Mutating a minibinder against a phage endonuclease

The binder covers one face of a helix in a phage endonuclease, where nonpolar side chains lie among lysines and arginines, and reaches the neighboring strands and loops. The target sequence may be just one domain of the protein.

Target: MISLRLPWPPKELSPNFRGHWAPISRAKKSYRTAARLTAMKALRHAESFDRFGGVRITYEFCPPTSRAYDRDNLAARMKAATDGISDALGMNDRGFHFAPVAISSKEKGGLVRVTIESLKEGV

Starting binder: MPKYPPLTPAQRRKEAEILRDLTDEEREIYREARELYADADPDGFDLDDFLPVFTMYRAMRLNGEDA

Predicted structure:
């Protein structure tokens, strides 16, 4: 099992964000790379992480405010992070199995806790 | 040394100013992120592309309030 902590996903990554393509592209690149580096560090600290049978990924959102959050929107905001994790693991996202999104206690500035678990069977 | 492509003089000055304002823990986080970034993208380092990544990585490492 690998655990990561990521910053709250930038607003430009929301599927409902309407704005110029350049800020969206920069936010996607930055968040993807940050997720990649964080996952690379976690892999270096693991003695071994068998991912042959695929992985289960859980995103637990610790929001920056107490307002209501749409779970489907939050999940969609994590696509860049998922791509970064795929890069770090060296595996196609076809082997990713997503657990239901969780929303947890508020944290100043927001936070996303990521759990990546090895599966015994998968594709 | 191919792992850390050389910065321009302007980039070196910019990086030095950033590092000067960091704590010792943040400088260690910076160095770590720099090494990971170089391993992930060995073909080129652009300080302006790196800095937003470092900001996010630092926030993760410090966990906001629990640095």
């Amino acid at each position: 099992m690998i655990s990561l902590r990521l910053p709250w996903p930038p607003k430009e990554l929301s599927p409902n964000f309407r704005g110029h393509w350049a800020p969206i592209s920069r936010a996607k690149k930055s968040y993807r790379t940050a997720a990649r580096l964080t996952a690379m560090k976690a892999l270096r600290h693991a003695e071994s992480f068998d991912r042959f049978g695929g992985v289960r990924i859980t995103y637990e959102f610790c929001p920056p405010t107490s307002r209501a959050y749409d779970r489907d929107n939050l999940a969609a905001r994590m696509k860049a992070a998922t791509d970064g994790i795929s890069d770090a693991l060296g595996m196609n996202d076809r082997g990713f199995h997503f657990a239901p999104v969780a929303i947890s206690s508020k944290e100043k500035g927001g936070l996303v806790r990521v759990t990546i678990e090895s599966l015994k069977e998968g594709v | 040394m191919p792992k850390y492509p050389p910065l321009t003089p302007a980039q070196r000055r910019k990086e030095a100013e950033i590092l000067r304002d960091l704590t010792d823990e943040e400088r260690e986080i910076y160095r770590e992120a720099r090494e990971l970034y170089a391993d992930a993208d060995p073909d080129g380092f652009d300080l302006d592309d790196f800095l937003p990544v470092f900001t996010m990585y630092r926030a993760m490492r410090l966990n906001g309030e629990d640095a």

All structures and binding effects here are computed estimates that await experimental testing. Each candidate mutates the best binder so far, called the incumbent, and is compared with it.

1. Can Glu32Lys be regarded as beneficial for engaging the target? Glu32, in binder helix 2, forms a salt bridge with target Lys41. Prediction: No, it is highly detrimental. No reliable binding arrangement emerges, probably because the mutation turns an attraction into repulsion between positive charges.

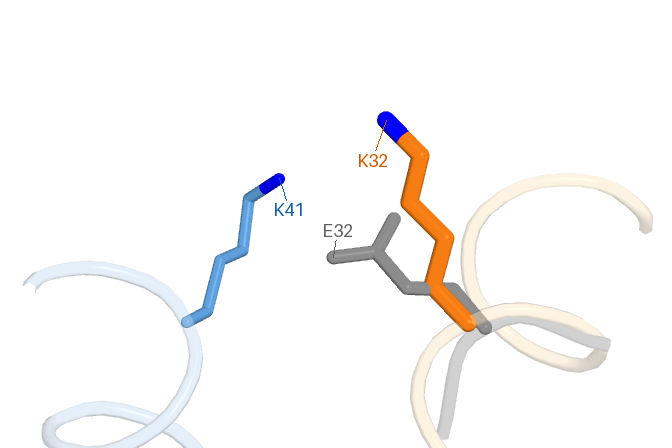
Glu32Lys beside target Lys41, with the old side chain gray, the new one orange and target residues blue. These views use one predicted model apiece and draw its polar contacts as dashes; a bond that most other predictions lack is treated as absent in the text.

2. Should I prioritize Val53Leu when choosing binders to make? Val53, in binder helix 3, rests against target Thr33, Ala34 and Leu37. Prediction: No, binding falls sharply. The binder's placement becomes uncertain, suggesting that the longer leucine lacks room against the target helix.

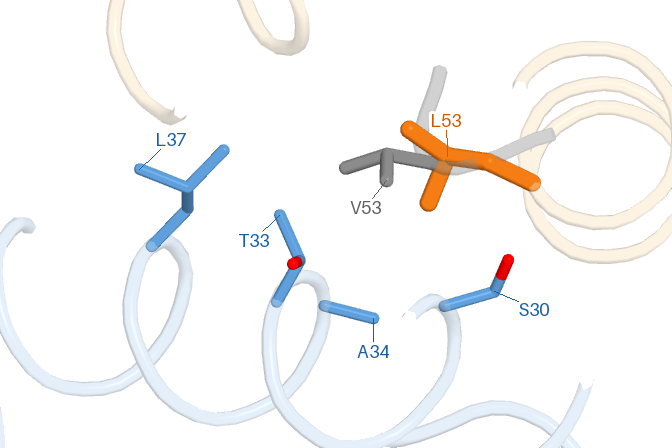
Val53Leu with target Ser30, Thr33, Ala34 and Leu37.

3. Is binding up, down or flat after Glu32Gln? This mutation neutralizes the acid paired with target Lys41. Prediction: Far down. The complex has no well-defined arrangement. Glutamine nearly matches glutamate in shape, so the charge itself seems to matter.

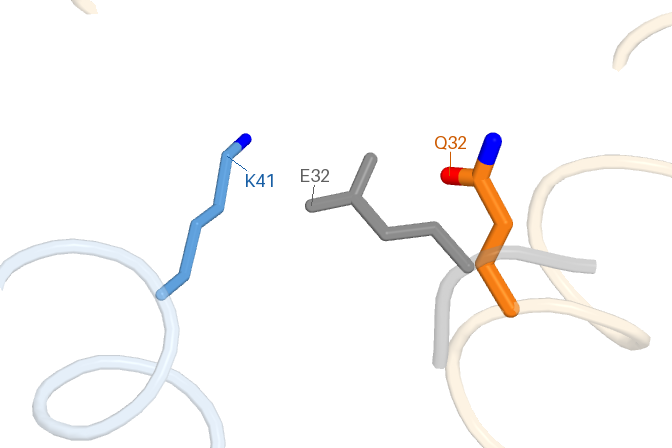
Glu32Gln with target Lys41.

4. Could Asp39Glu with Met56Tyr give a tighter hold? Binder Asp39, in helix 2, pairs with target Arg44, while Met56, in helix 3, contacts target Pro7, Ser30, Tyr31 and Ala34. Prediction: Yes, a tighter hold. Glu39 keeps the salt bridge and reaches target Met40, and Tyr56 adds target Pro10 to the methionine's contacts. The longer acid and the broad ring may each cover more surface, though their contributions cannot be separated. This candidate becomes the incumbent.

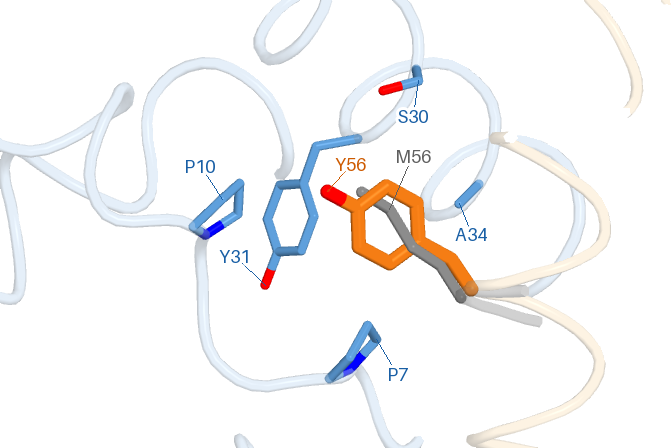
Met56Tyr with target Pro7, Pro10, Ser30, Tyr31 and Ala34.

5. What does Ala33Phe do to affinity? Binder Ala33, in helix 2, only grazes target Leu37. Prediction: It lowers affinity greatly. The ring settles against Leu37 and binder Asp49 moves closer to target Lys29, but binder Val53 loses Leu37. The added bulk may disturb how the two binder helices sit.

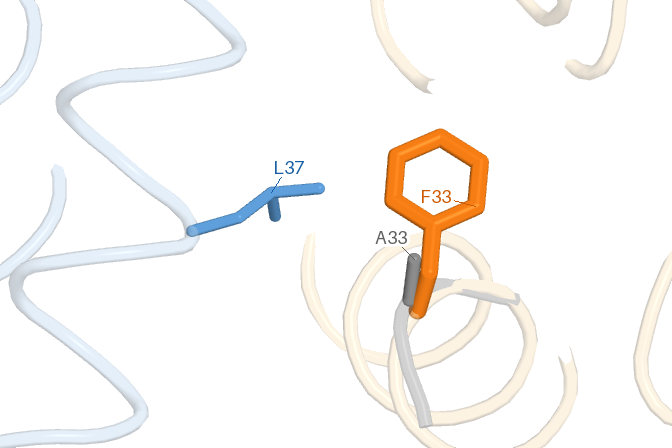
Ala33Phe with target Leu37.

6. Can Glu35Tyr with Met60Tyr be considered beneficial? Binder Glu35, in helix 2, brushes target Arg44, and Met60, in helix 3, now lies against target Arg5, Leu6, Pro7 and Leu111. Prediction: No, the pair is very detrimental. Tyr35 leans on Arg44, while Tyr60 meets only target Arg5 and Thr38. Losing an acid near arginine or crowding the target's strands could be responsible.

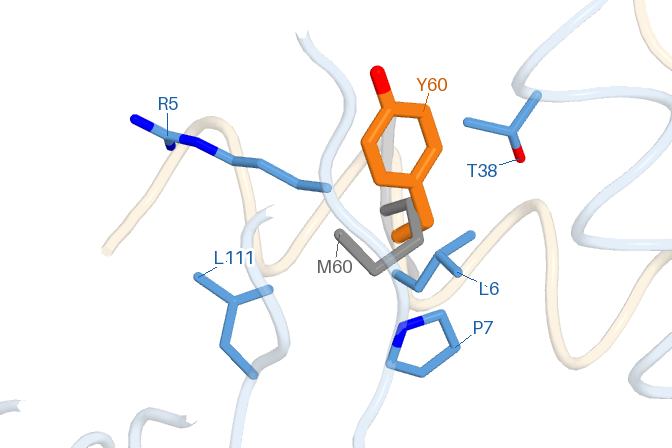
Met60Tyr with target Arg5, Leu6, Pro7, Thr38 and Leu111.

7. Should I prioritize Glu35Asp with Leu36Phe? Binder Glu35 lightly meets target Arg44, and Leu36, also in helix 2, nestles among target Leu37, Met40 and Arg44. Prediction: No, binding drops steeply. The binder finds no dependable position. A rigid ring may fit poorly where leucine sat, but aspartate, which is less suited to helices, could also contribute.

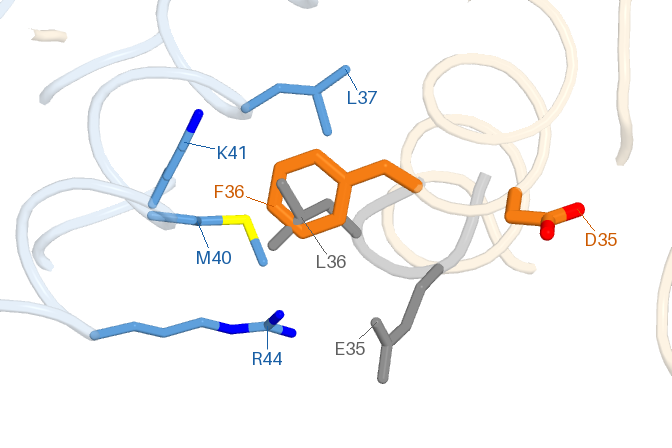
Leu36Phe and Glu35Asp with target Leu37, Met40, Lys41 and Arg44.

8. Is binding up, down or flat after Tyr37His with Met60Glu? Binder Tyr37, in helix 2, covers target Thr33 and Leu37, and Met60 contacts target Arg5, Leu6, Pro7 and Leu111. Prediction: Roughly flat. His37 only skims its partners, Glu60 lies against target Arg5 and Thr38, and binder Val53 loses target Leu37. Neither original side chain appears essential, although opposing effects could cancel. The incumbent stays.

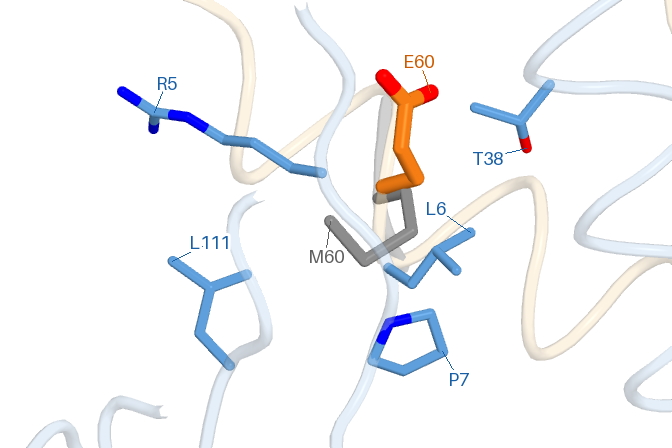
Met60Glu with target Arg5, Leu6, Pro7, Thr38 and Leu111.

9. Could Met60Gly tighten the hold? It removes the side chain lying on target Arg5, Leu6, Pro7 and Leu111. Prediction: Yes, a much tighter hold. Gly60 makes only faint contact, and binder Val53 loses target Leu37, but binder Ala59 now rests on target Pro7. Clearing the side chain may let the end of helix 3 approach the target more closely, which neither tyrosine nor glutamate would allow. This candidate is the new incumbent.

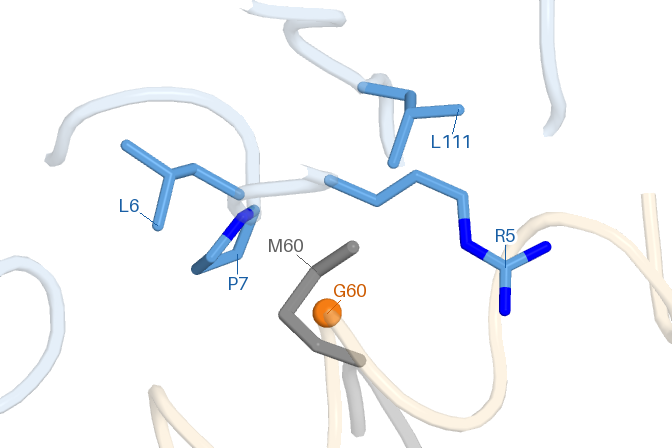
Met60Gly with target Arg5, Leu6, Pro7 and Leu111.

10. What does Tyr37Ala with Val53Ala do to affinity? Binder Tyr37 contacts target Thr33 and Leu37, and Val53 now sits on target Ser30, Thr33 and Ala34. Prediction: It leaves affinity about unchanged. Ala37 retains Leu37, Ala53 retains Ser30 and Thr33, and binder Asp49 draws closer to target Lys29. Small side chains apparently suffice here, but the incumbent remains.

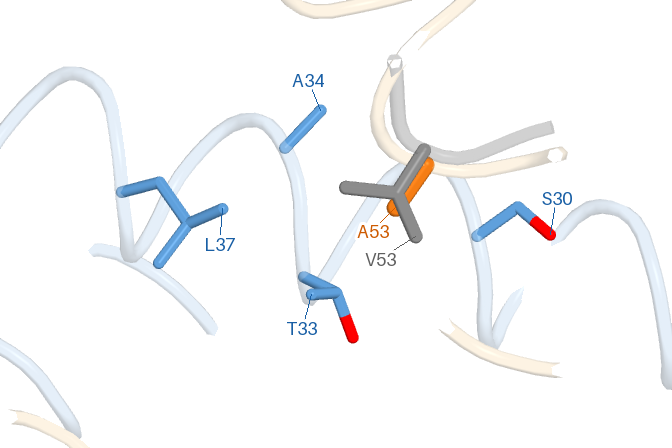
Val53Ala with target Ser30, Thr33, Ala34 and Leu37.

11. Can Glu35Asp with Tyr57His be regarded as beneficial? Binder Glu35 is at the fringe of target Arg44, while Tyr57, in helix 3, lies across target Leu37 and Thr38. Prediction: No, it is strongly detrimental. No trustworthy complex results. The smaller, more polar histidine may cover Leu37 poorly, though Glu35Asp also appeared in candidate 7 and could share the blame.

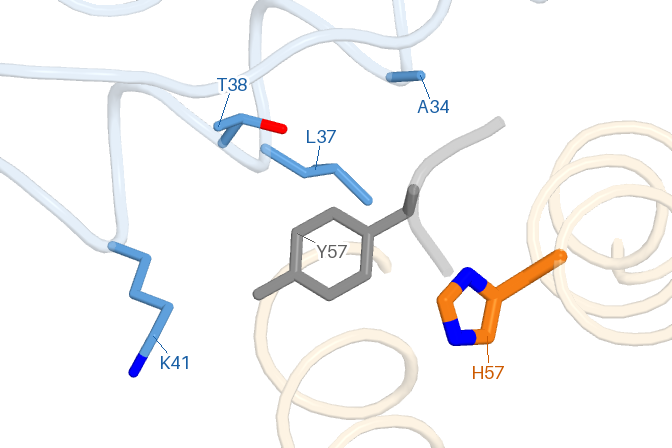
Tyr57His with target Ala34, Leu37, Thr38 and Lys41.

12. Should I prioritize Glu32Ser with Tyr57Ala? Binder Glu32 pairs with target Lys41, and Tyr57 covers target Leu37 and Thr38. Prediction: No, binding falls a long way. The binder adopts a different orientation, with Ser32 grazing target Ser30 and Ala57 grazing target Thr33 and Arg36. Losing both the salt bridge and the ring probably leaves too little to fix the original placement.

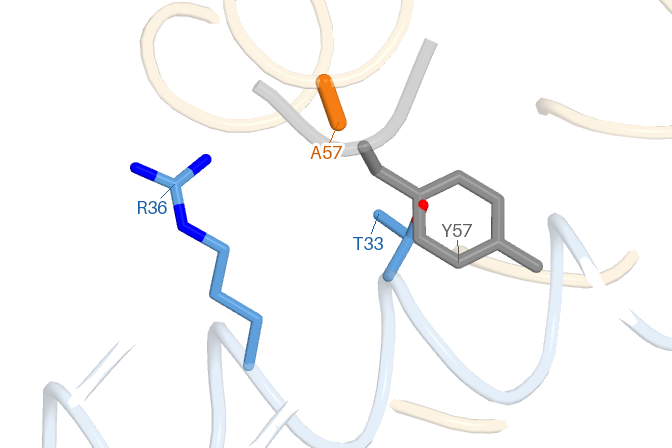
Tyr57Ala with target Thr33 and Arg36.

13. Is binding up, down or flat after Glu32Ala? Here the acid paired with target Lys41 is the only residue changed. Prediction: Down. Ala32 makes no lasting contact with the target, which again points to the value of the salt bridge.

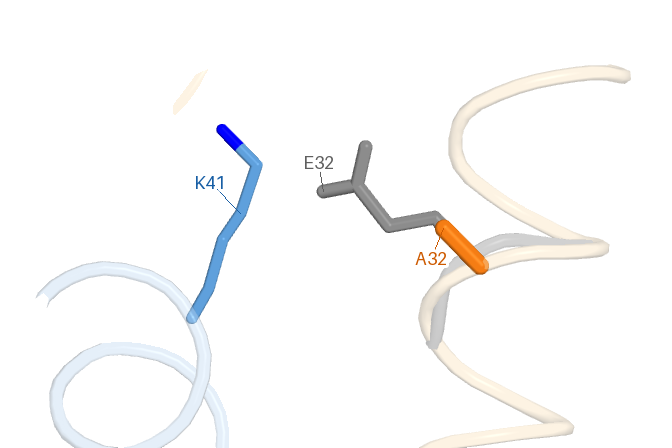
Glu32Ala with target Lys41.

14. Could Pro52Asn give a tighter hold? Binder Pro52, in helix 3, just reaches target Ser30. Prediction: No, the hold stays similar. Asn52 brushes target Arg26 and Ser30, while binder Tyr56 loses target Ala34. The position seems too peripheral to matter much, and proline is kept.

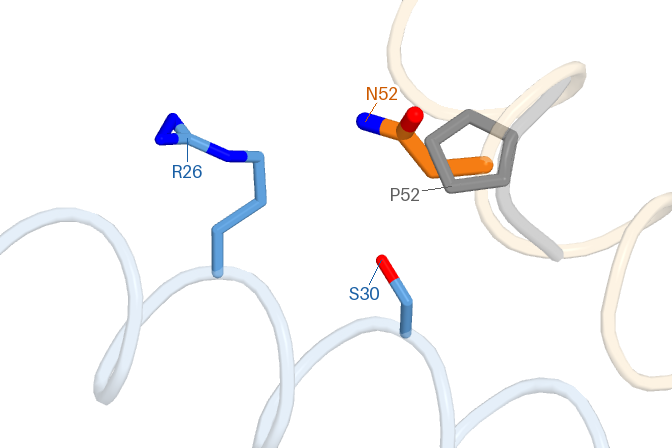
Pro52Asn with target Arg26 and Ser30.

15. What does Tyr37Ala alone do to affinity? The binder's ring lies over target Thr33 and Leu37. Prediction: It leaves affinity essentially unchanged. Ala37 keeps only slight contact with Leu37, so the ring appears to add little, in line with candidates 8 and 10. The incumbent stands.

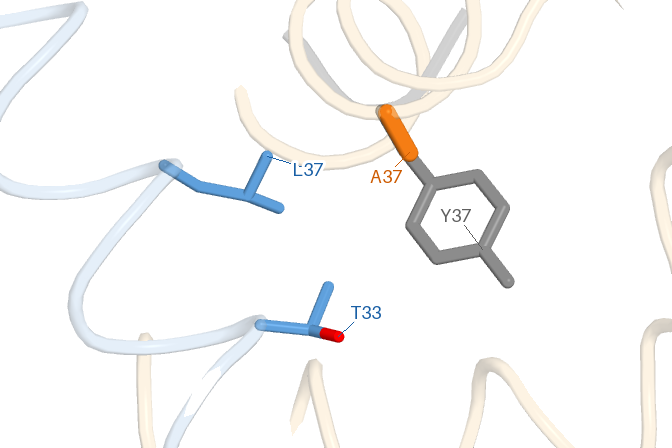
Tyr37Ala with target Thr33 and Leu37.

16. Can Leu36Tyr with Tyr57His be considered beneficial? Binder Leu36 fits among target Leu37, Met40, Lys41 and Arg44, and Tyr57 contacts target Leu37 and Thr38. Prediction: No, the pair is severely detrimental. The binder cannot be placed with confidence. Both mutations may spoil the nonpolar fit around Leu37, but neither position is ever changed alone.

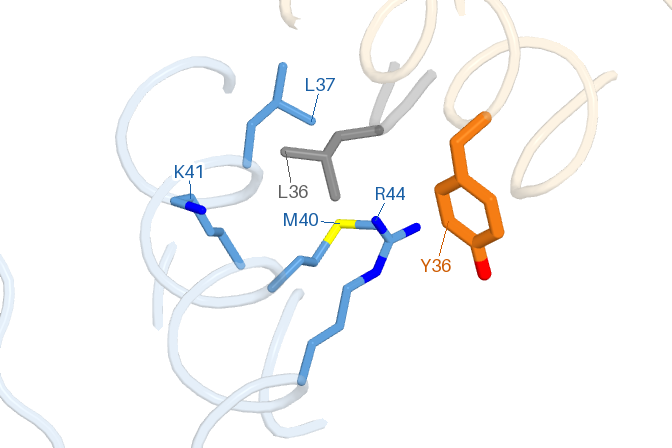
Leu36Tyr with target Leu37, Met40, Lys41 and Arg44.

17. Should I prioritize Glu39Phe? Binder Glu39 touches target Met40 and forms a salt bridge with target Arg44. Prediction: There is no particular reason to, as binding hardly changes. Phe39 lies against Arg44, and contact between ring and arginine may compensate for the lost charge pair. Glutamate stays.

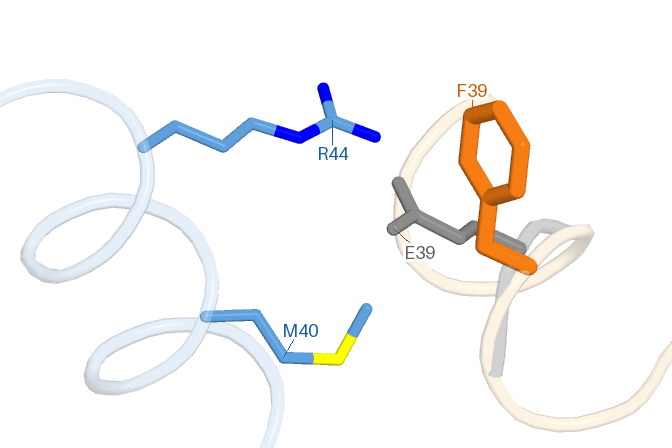
Glu39Phe with target Met40 and Arg44.

18. Is binding up, down or flat after Val53Ala with Glu65Arg? Binder Val53 contacts target Ser30, Thr33 and Ala34, while Glu65, late in helix 3, has no stable partner on the target. Prediction: About flat. Ala53 keeps Ser30 and Thr33, and Arg65 only skims target Arg5. Position 53 again seems to tolerate shrinking. Neither mutation is kept.

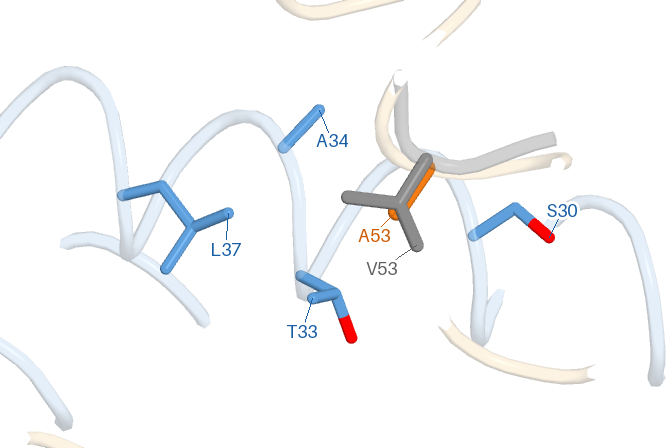
Val53Ala with target Ser30, Thr33, Ala34 and Leu37.

19. Could Ala67Lys tighten the hold? Ala67, in the binder's terminal loop, makes no consistent contact with the target. Prediction: No, the hold is much the same. Lys67 also finds no partner, probably because it lies outside the interface, and the incumbent is retained.

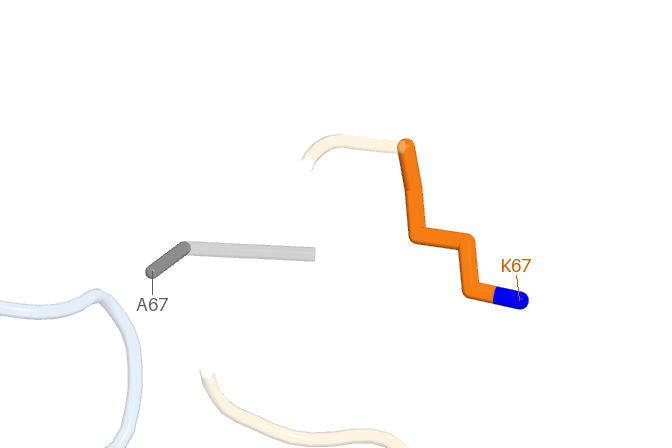
Ala67Lys, with no target residue close enough to be drawn.

The best design is candidate 9, which carries Asp39Glu, Met56Tyr and Met60Gly. It is predicted to bind far better than the starting binder, through a confidently modelled interface.

Final binder: MPKYPPLTPAQRRKEAEILRDLTDEEREIYREARELYAEADPDGFDLDDFLPVFTYYRAGRLNGEDA

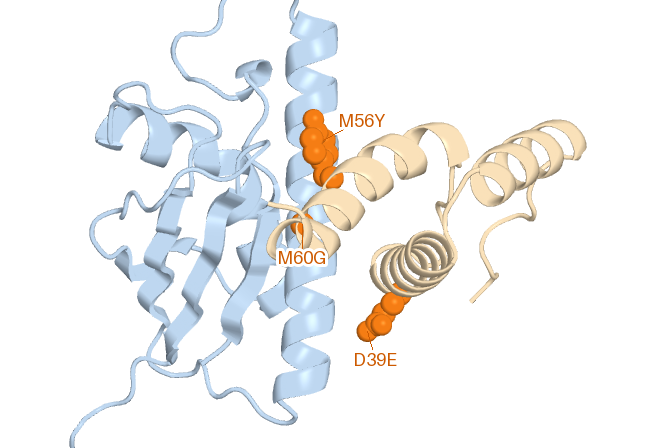
The final complex, with the target pale blue, the binder pale orange and the mutated positions shown as orange spheres.

What does this target want from a binder? The predictions favor acids facing the basic residues of its helix, above all binder Glu32 opposite target Lys41. Binder Asp49 pairs with target Lys29 and Glu39 with target Arg44, although phenylalanine serves about as well at 39. They also favor keeping binder Leu36 and Tyr57 around target Leu37, on evidence from paired mutations, and Tyr56 against target Pro7, Pro10 and Tyr31, a choice made together with Glu39.

At binder position 60 they favor glycine, apparently because it lets the neighbors engage. In the final model, binder Ala59 rests on target Pro7, the backbone of binder Arg61 hydrogen bonds to target Arg5, and binder Asn63 hydrogen bonds to the backbone of target Gly110. Further along the interface, the backbone of binder Ala40 hydrogen bonds to target Arg36.

Binder positions 33 and 53 are best kept small, while 37, 52, 65 and 67 tolerate the changes tried. The predictions argue against neutralizing or reversing the charge at 32, placing phenylalanine at 33 or leucine at 53 and, less certainly, replacing Glu35, putting rings at 36 or 60, or shrinking Tyr57.